# Fitting an antibody to the toxin PasT

This site on PasT, a persistence and stress-resistance toxin from Betaproteobacteria, posed a mixed chemical problem. A greasy helical stretch lay among charged side chains and polar loops, so a binder had to bury hydrocarbon without stranding polar groups away from water. All structures and binding outcomes here were predicted, and none was measured.

Target: MPKVHKTVVLPYTAEQMYSLVEKVEDYPQFLPWCGGAVVHSRTDTSLEASVTIAFKSLQQTFRTSNVNEPYKTMTMHFKDGPFRYLTGTWLFAPIGDDDGVRVEFDLDYEFSNKLFALAIGPVFNLIAQTFIDGFISRAKVLYAR

Starting antibody Fv: VH: QVQLVQSGAEVKKPGSSVKVSCKASGGSFSFLLYSWVRQAPGQGLEWMGWIIPNNGKTNYAQKFQGRVIITADESSNTAYMELNSLKSEDTAVYYCAKYDPNEFYKSGKRYDTVKIIWGQGTMVTVSS VL: DIVLTQTPLSLPVSLGDQASISCRSSQSLLDDDGYNALHWYLQKPGQSPKLLIYKASIRQSGVPDRFSGSGSGTDFTLKISRVEAEDLGVYFCSQFDPDEPTTFGAGTKLELK

The two are predicted to dock like this:
């Protein structure tokens, strides 16, 4: 069963990194695989959104629902998509007096059928394994002095 | 309208090779599974192998391992099956079939589409 | 290899009859997603197979509702509630699992008495 665990320490604040990840509607601007993003609902503690993978002729949309703790954690579950289950978490842990942040991304998923896993699964896994890297790169553009 | 159009009938001599093409139109190509199946006159269906064009992954039936080569060309949306060292018992109609791995969901429930489409078939006759 | 055994091999009918075709698998086709990897096809003379029923029970787009599939595990049935002339031909069951060789039943010829 595929699992992703990524940890990085960055010279930005927890608020900066949390806000970057939370703004799903901006994903098409900096994630090369992202062909679209739609926010269905949003509060300070929740987010329901759809994200579309666009890679070659592949067009696959995933809808997820988040329970968020502002500037600290995000927990997401799939609502619509080709999964038996998908659960993800983000953690944004401050380091020092706003000197940096430890960002953790965990994803645990299983596809709903073998043919999908075989044909499409490798692209999804590559995207999942490199997901955090897109935000690191974007943070350099947005928050560099 | 998704269609699979195969190359025309061929007459071959024993010991030669044949390469049958299967062109996809009206749909996706790279992230589908393309299967090759043959049917000898008056006989049932016999699976030969499959390919996933995006990564070139193949799987061959043991009977054809070493004689069959299945390939795909993403630029032309075409799958190919090459069968070498032909024998008279290889006389058959050769079909390609595409298997759609995509899942469509509405409110968490799977929404069904046409999942498997076959080409029109290619008659290969091997005569000495 | 997974063996699929169809019965009967020939099914003579009159138009308007109910028809029932059986497919038995040498091992369970029930997948971890709760679906059975068993498909039903119709092949008319001179034509390629056409998918009727996907994953044992899911009727494909354009297939009349007089066709239905049922069963689970190793035993599967295709039913035609009222046979029409366009339904004549050879019916195949097939199993598809990317980890296994694809196999087919021997076929059931649905023909007029």
């Amino acid at each position: 069963m595929p699992k992703v665990h990524k940890t990085v320490v960055l010279p930005y604040t927890a608020e900066q990194m949390y806000s970057l990840v939370e703004k799903v509607e901006d994903y098409p601007q900096f994630l090369p695989w992202c062909g679209g993003a739609v926010v269905h609902s949003r509060t300070d503690t929740s987010l329901e959104a759809s994200v579309t993978i666009a890679f070659k002729s592949l067009q696959q949309t995933f809808r997820t629902s988040n329970v968020n703790e502002p500037y600290k954690t995000m927990t997401m579950h799939f609502k619509d998509g080709p999964f038996r289950y998908l659960t993800g978490t983000w953690l944004f842990a401050p380091i020092g007096d706003d000197d940096g942040v430890r960002v953790e991304f965990d994803l645990d998923y299983e596809f709903s059928n073998k043919l999908f896993a075989l044909a499409i699964g490798p692209v999804f896994n590559l995207i999942a394994q490199t997901f955090i890297d897109g935000f690191i790169s974007r943070a350099k553009v947005l928050y560099a002095r | 309208q998704v269609q699979l159009v195969q190359s025309g009938a061929e007459v071959k001599k024993p010991g030669s090779s044949v390469k049958v093409s299967c062109k996809a139109s009206g749909g996706s190509f790279s992230f589908l599974l393309y299967s090759w199946v043959r049917q000898a006159p008056g006989q049932g269906l016999e699976w030969m192998g499959w390919i996933i064009p995006n990564n070139g992954k193949t799987n061959y039936a043991q009977k054809f391992q070493g004689r069959v080569i299945i390939t795909a060309d993403e630029s032309s949306n075409t799958a190919y099956m090459e069968l070498n060292s032909l024998k008279s018992e290889d006389t058959a109609v050769y079909y390609c079939a595409k298997y759609d791995p995509n899942e469509f969901y509405k409110s968490g429930k799977r929404y069904d589409t046409v999942k498997i489409i076959w080409g029109q078939g290619t008659m290969v006759t091997v005569s000495s | 290899d997974i063996v699929l055994t169809q019965t009967p091999l020939s099914l003579p009918v009159s138009l308007g009859d109910q028809a029932s075709i059986s497919c038995r698998s040498s091992q369970s086709l029930l997948d971890d997603d709760g679906y059975n990897a068993l498909h039903w096809y119709l092949q008319k003379p001179g034509q390629s197979p056409k998918l009727l029923i996907y994953k044992a029970s899911i009727r494909q787009s354009g297939v009349p509702d007089r066709f239905s599939g049922s069963g689970s595990g190793t035993d599967f049935t295709l039913k035609i509630s009222r046979v029409e002339a366009e339904d004549l031909g050879v019916y195949f069951c097939s199993q598809f699992d990317p980890d296994e060789p694809t196999t087919f039943g021997a076929g059931t010829k649905l023909e007029l008495k």

Numbering runs sequentially along each chain. Antibody residues carry VH or VL, and unprefixed residues belong to PasT. Each candidate was built from, and compared with, the working design, meaning the best so far.

## Candidate 1

VH S30K changed a serine grazing S57, VH L33Q a leucine against L115, and VL P98A a proline against K114 and L118. Predicted binding was much weaker, and no reliable pose emerged. Making one contact polar and shrinking another may have uncovered the helix.

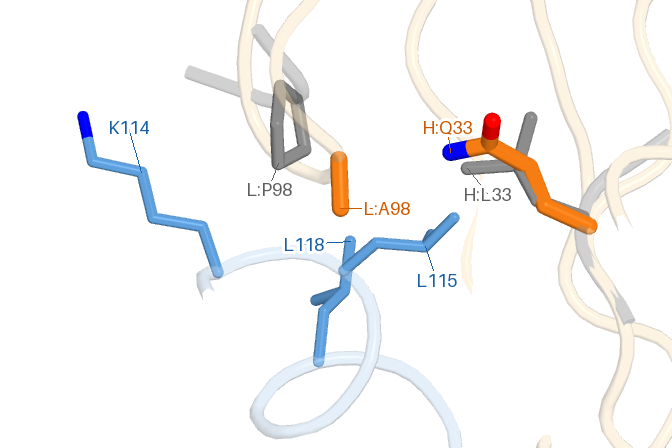
VL P98A and VH L33Q on the earlier pose near K114, L115 and L118, with old side chains gray, new ones orange and target residues blue. In every panel, a dashed line is a polar contact in that particular model; a bond that most other predictions lack is treated as absent in the text.

## Candidate 2

VH E103N replaced a hydrogen bond partner of N113, VH Y105H a ring on G81 and P82, and VL D97Y a salt bridge partner of K114. Computed binding went down. The histidine only brushed G81 and the other new residues found no steady partner, so the losses probably added up.

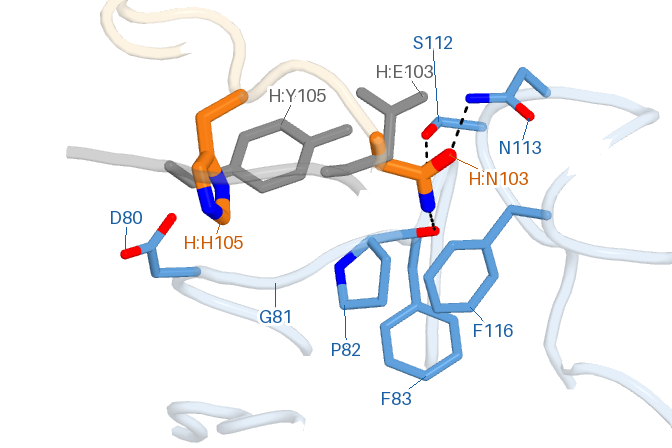
VH Y105H and VH E103N near G81, P82 and N113.

## Candidate 3

VH S28G removed a hydrogen bond donor or acceptor beside S57, and VH P101D replaced a proline against L115, A119 and I120. VL D33N changed a residue skimming R84, S112 and N113. Predicted binding improved, making this the working design.

VH D101 hydrogen-bonded to N113, VL N33 bonded to R84 and the S112 backbone, and VH F104 settled onto D80, G81 and P82. Better pairing with these polar loops plausibly outweighed the lost packing.

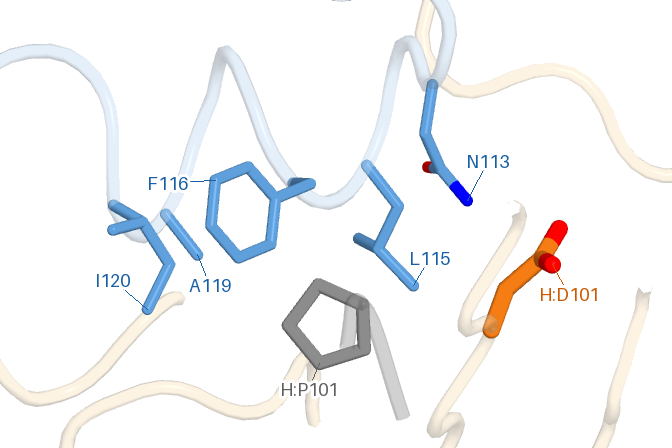
VH P101D among N113, L115, A119 and I120.

## Candidate 4

VH D101P reversed the swap that bonded to N113, while VH F104Y added a hydroxyl to the ring on D80 through P82. The candidate was predicted to bind more weakly. Proline regained helix contacts, but the tyrosine had no steady partner and VH Y105 lost a backbone bond to G81, suggesting that CDR-H3 had been reseated.

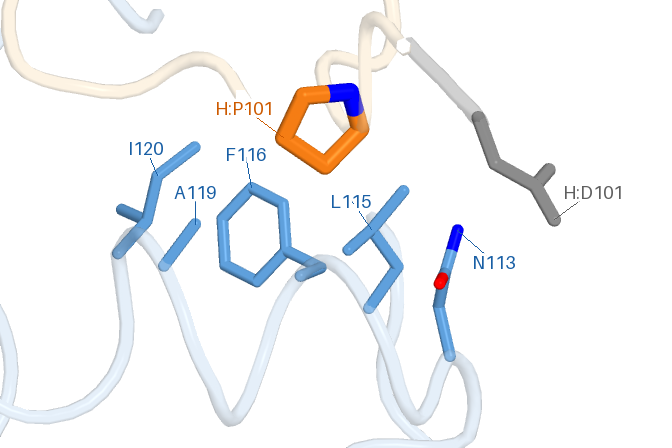
VH D101P beside N113, L115, F116 and I120.

## Candidate 5

VH G28L enlarged a glycine near S57, VH N102T changed a residue without steady contacts, and VL D99Q neutralized a salt bridge partner of K114. Computed binding fell steeply. Glutamine barely reached K114, and VH F31 and VH N54 both lost K56. Weakened contact with both lysines was a likely contributor.

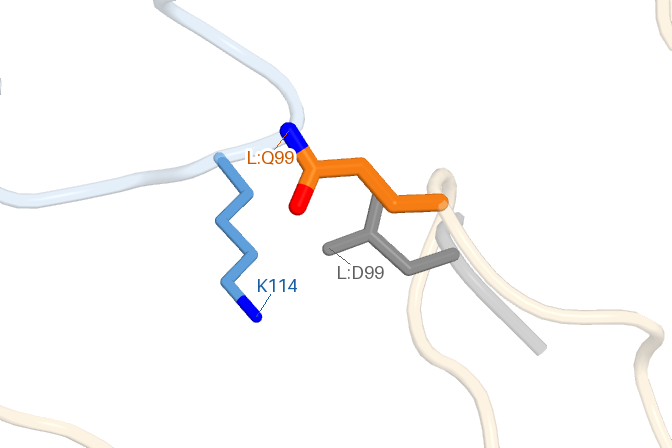
VL D99Q beside K114.

## Candidate 6

VH L33F and VH Y99K altered residues that respectively packed against and grazed L115, and VL D32S changed one skimming R84. Predicted binding was greatly reduced, with no trustworthy pose. Extra bulk and a charge beside L115 may have suited that leucine poorly.

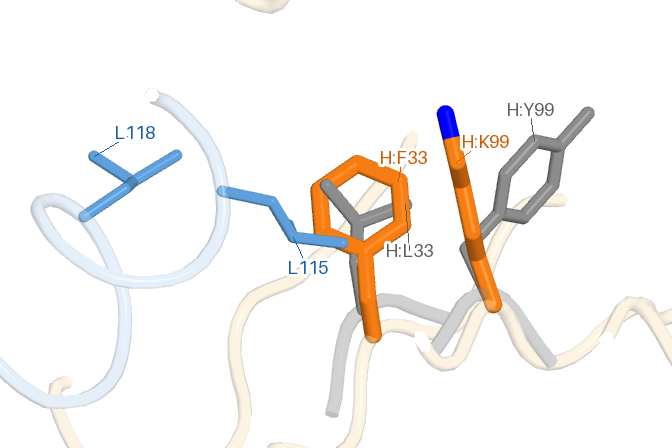
VH L33F and VH Y99K on the earlier pose near L115 and L118.

## Candidate 7

VH E103D shortened an acid resting on N113, and VH F104Y again altered the ring on D80 through P82. Predicted binding was stronger, and both swaps were carried forward.

The aspartate hydrogen-bonded to S112, the tyrosine kept its packing and bonded to the T61 backbone, and VH R110 engaged S112 and the F83 backbone. The same tyrosine had found no partner in candidate 4, so its value apparently depended on the surrounding loop.

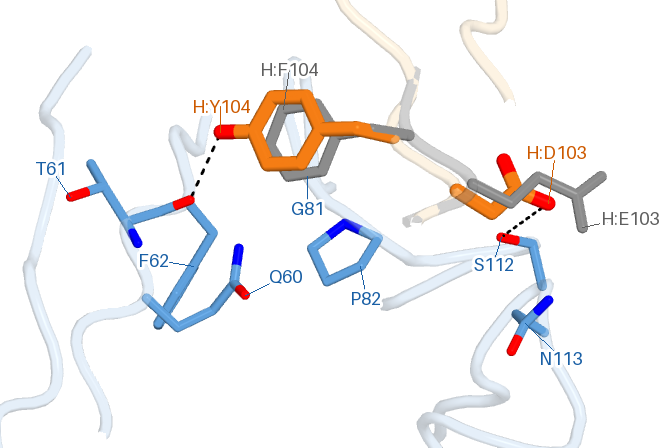
VH F104Y and VH E103D near T61, G81, P82, S112 and N113.

## Candidate 8

VH K57L replaced a lysine lying against L118, and VH D101T the aspartate bonded to N113. Predicted binding was essentially unchanged, so the working design stayed. Leucine only grazed L118, while threonine packed against L115. The N113 bond seemed exchangeable for a little hydrophobic contact.

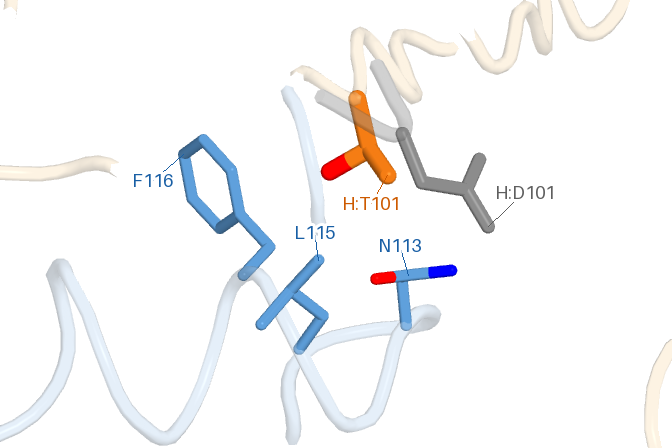
VH D101T near N113, L115 and F116.

## Candidate 9

VH L33P and VH Y99P put prolines at positions touching L115, and VH R110Y replaced the arginine bonded to S112 and the F83 backbone. Computed binding dropped sharply. The new tyrosine packed against G81, P82, N113 and F116, but the pose shifted and VH F31 left F55 and K56. Proline restricts the backbone and lacks an amide hydrogen, which may have distorted the loops.

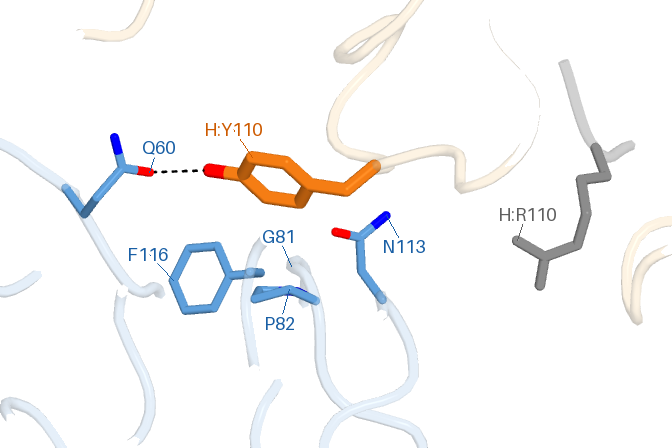
VH R110Y near G81, P82, N113 and F116, with the old binder laid onto the new pose.

## Candidate 10

VH F31S removed a ring nestled among F55, K56, L58 and I120, and VH Y99F took the hydroxyl from one grazing L115. This candidate was predicted to bind far more weakly. VH F99 packed against L115, but the serine held nothing steadily and VH E74 lost its salt bridge to K56. Vacating the hydrophobic cluster was the likeliest cause.

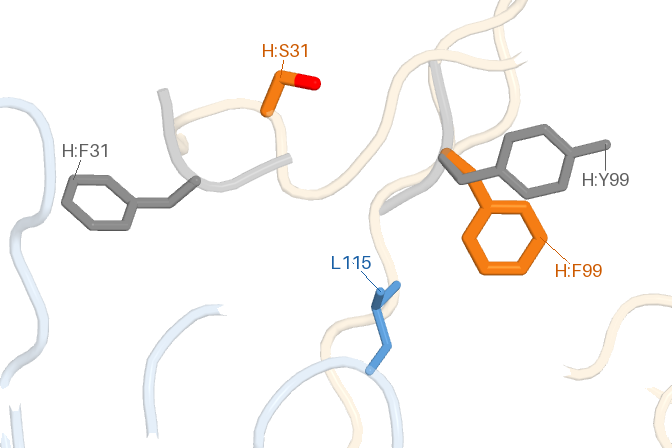
VH F31S and VH Y99F with L115, the old binder laid onto the new pose.

## Candidate 11

VH N55H changed a residue brushing L118 and P122, VH N102L one brushing F116, and VH D112P one without steady target contact. Computed binding went up, and this became the working design.

Histidine bonded to the L118 backbone and packed against P122, leucine covered F116, and the proline still made no steady contact. A ring that can also hydrogen-bond plausibly suited this part of the helix, though no swap was tested alone.

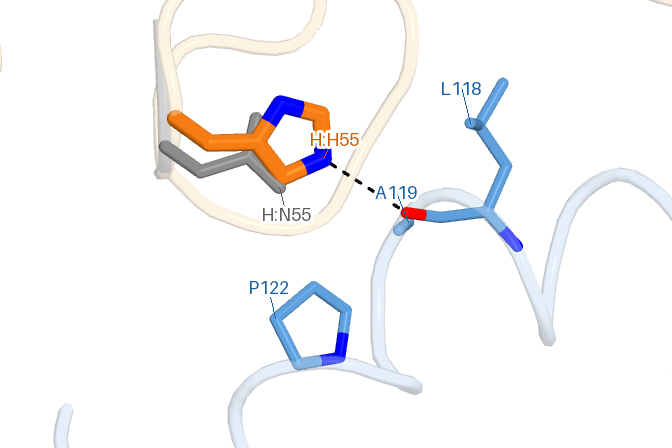
VH N55H beside L118, A119 and P122.

## Candidate 12

VH D101L replaced the aspartate on N113 and L115. VH Y104M removed the tyrosine spanning T61 and D80 through P82, and VH Y105L the one on F78 and G81. Predicted binding was far weaker. VH L105 kept the old contacts, but methionine lost T61 and D80, and VH F31 slipped off F55, K56 and V123. Changes in CDR-H3 seemed to unsettle the wider interface.

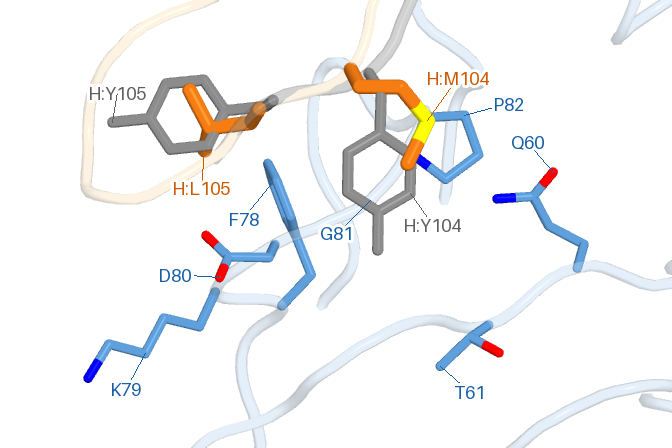
VH Y104M and VH Y105L near T61, F78, D80, G81 and P82.

## Candidate 13

VH F31L replaced the ring in the hydrophobic cluster, VH Y105I the tyrosine on F78 and G81, and VH S107L a serine grazing D80. Computed binding went down a long way. Isoleucine preserved the tyrosine's contacts and VH L107 made a backbone bond to D80, but VH L31 packed only against S57. Hydrophobicity without the ring's shape was probably insufficient.

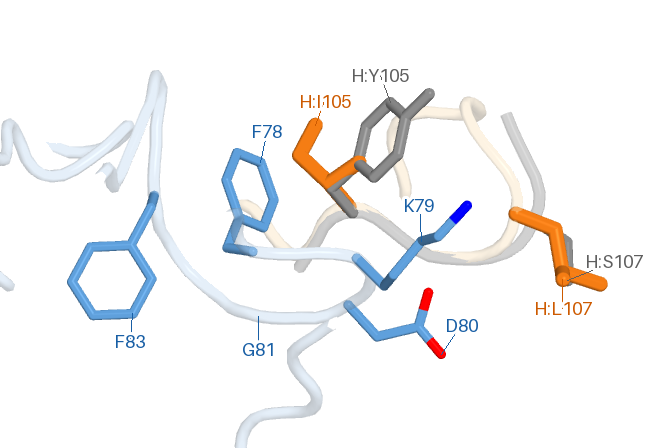
VH Y105I and VH S107L near F78, D80 and G81.

## Candidate 14

VH L102N restored asparagine at the position against F116, while VL A37S and VL E100I changed residues without steady contacts. Predicted binding held about level, and the swaps were not kept. Asparagine also packed against F116, suggesting that leucine had not been essential to the gain in candidate 11.

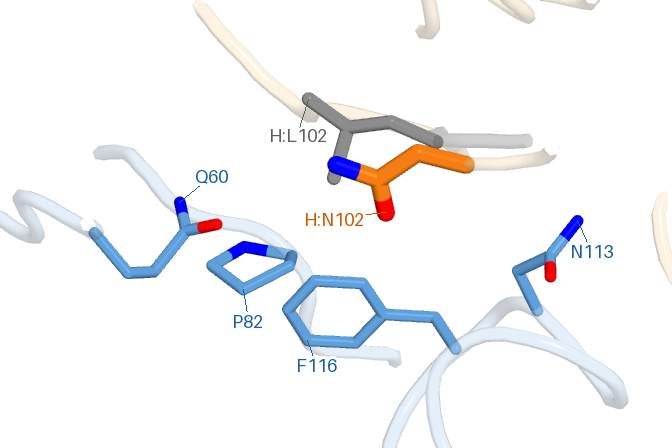
VH L102N near P82, N113 and F116.

## Candidate 15

VH G28Y enlarged the glycine near S57, VH L33I reshaped the leucine on L115, and VL N33Q lengthened the amide bonded to R84 and S112. Predicted binding was greatly reduced. Tyrosine reached Q59, but isoleucine and glutamine only skimmed the old partners, and VH F31 lost part of its cluster. Similar chemistry apparently could not replace exact geometry.

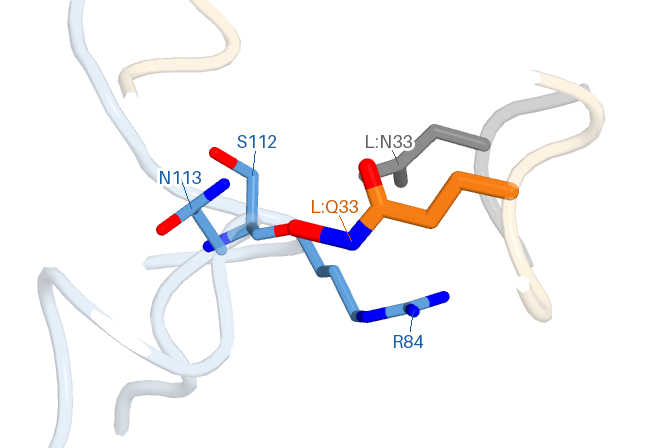
VL N33Q near R84, S112 and N113.

## Candidate 16

VH G28L again enlarged the glycine near S57, VH Y104N removed the ring spanning T61 and D80 through P82, and VL F96Y added a hydroxyl to a ring against L115. Predicted binding was much weaker, and no dependable pose was found. Lost ring packing or a hydroxyl facing leucine could each have contributed.

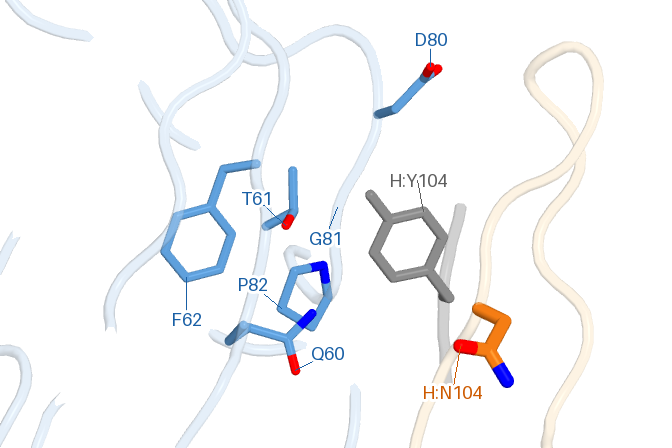
VH Y104N on the earlier pose near T61, D80, G81 and P82.

## What PasT wants from a binder

Candidate 11 was the best overall, with a confidently modelled interface and far stronger predicted binding than the start. It carried VH S28G, N55H, P101D, N102L, E103D, F104Y and D112P, plus VL D33N.

Final design: VH: QVQLVQSGAEVKKPGSSVKVSCKASGGGFSFLLYSWVRQAPGQGLEWMGWIIPNHGKTNYAQKFQGRVIITADESSNTAYMELNSLKSEDTAVYYCAKYDDLDYYKSGKRYPTVKIIWGQGTMVTVSS VL: DIVLTQTPLSLPVSLGDQASISCRSSQSLLDDNGYNALHWYLQKPGQSPKLLIYKASIRQSGVPDRFSGSGSGTDFTLKISRVEAEDLGVYFCSQFDPDEPTTFGAGTKLELK

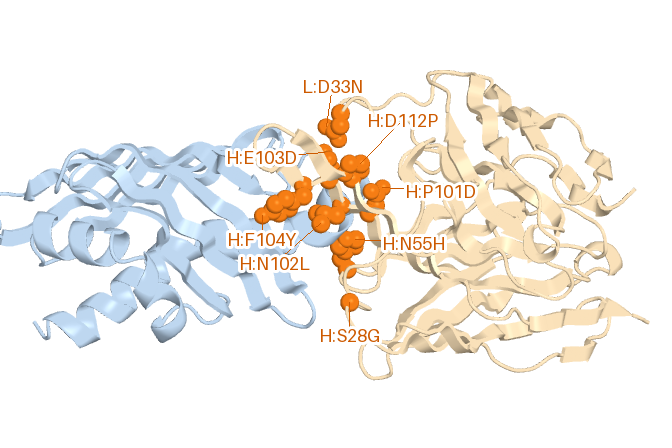
The final complex, with PasT pale blue, the antibody pale orange and side chains differing from the start as orange spheres.

Because swaps came in groups, these preferences are inferences. The predictions favored closely fitted hydrophobic contacts: phenylalanine at VH 31 among F55, L58, I120 and V123, and leucine at VH 33 against L115. VH W50 and VH I52 covered L118 but were never varied, and histidine at VH 55 reached P122.

Around that core, the predictions favored tyrosine at VH 104 across D80 through P82, and aspartate at VH 103, arginine at VH 110 and asparagine at VL 33 to bond with S112 and its surroundings. Acids at VL 97 and VL 99 paired with K114, as VH E74 did with K56. VH 101 tolerated aspartate or threonine, and VH 102 leucine or asparagine.

The predictions argued against bulk at VH 28, neutralizing the partners of K114, removing the rings at VH 31 or VH 104, and even conservative replacement of VH L33.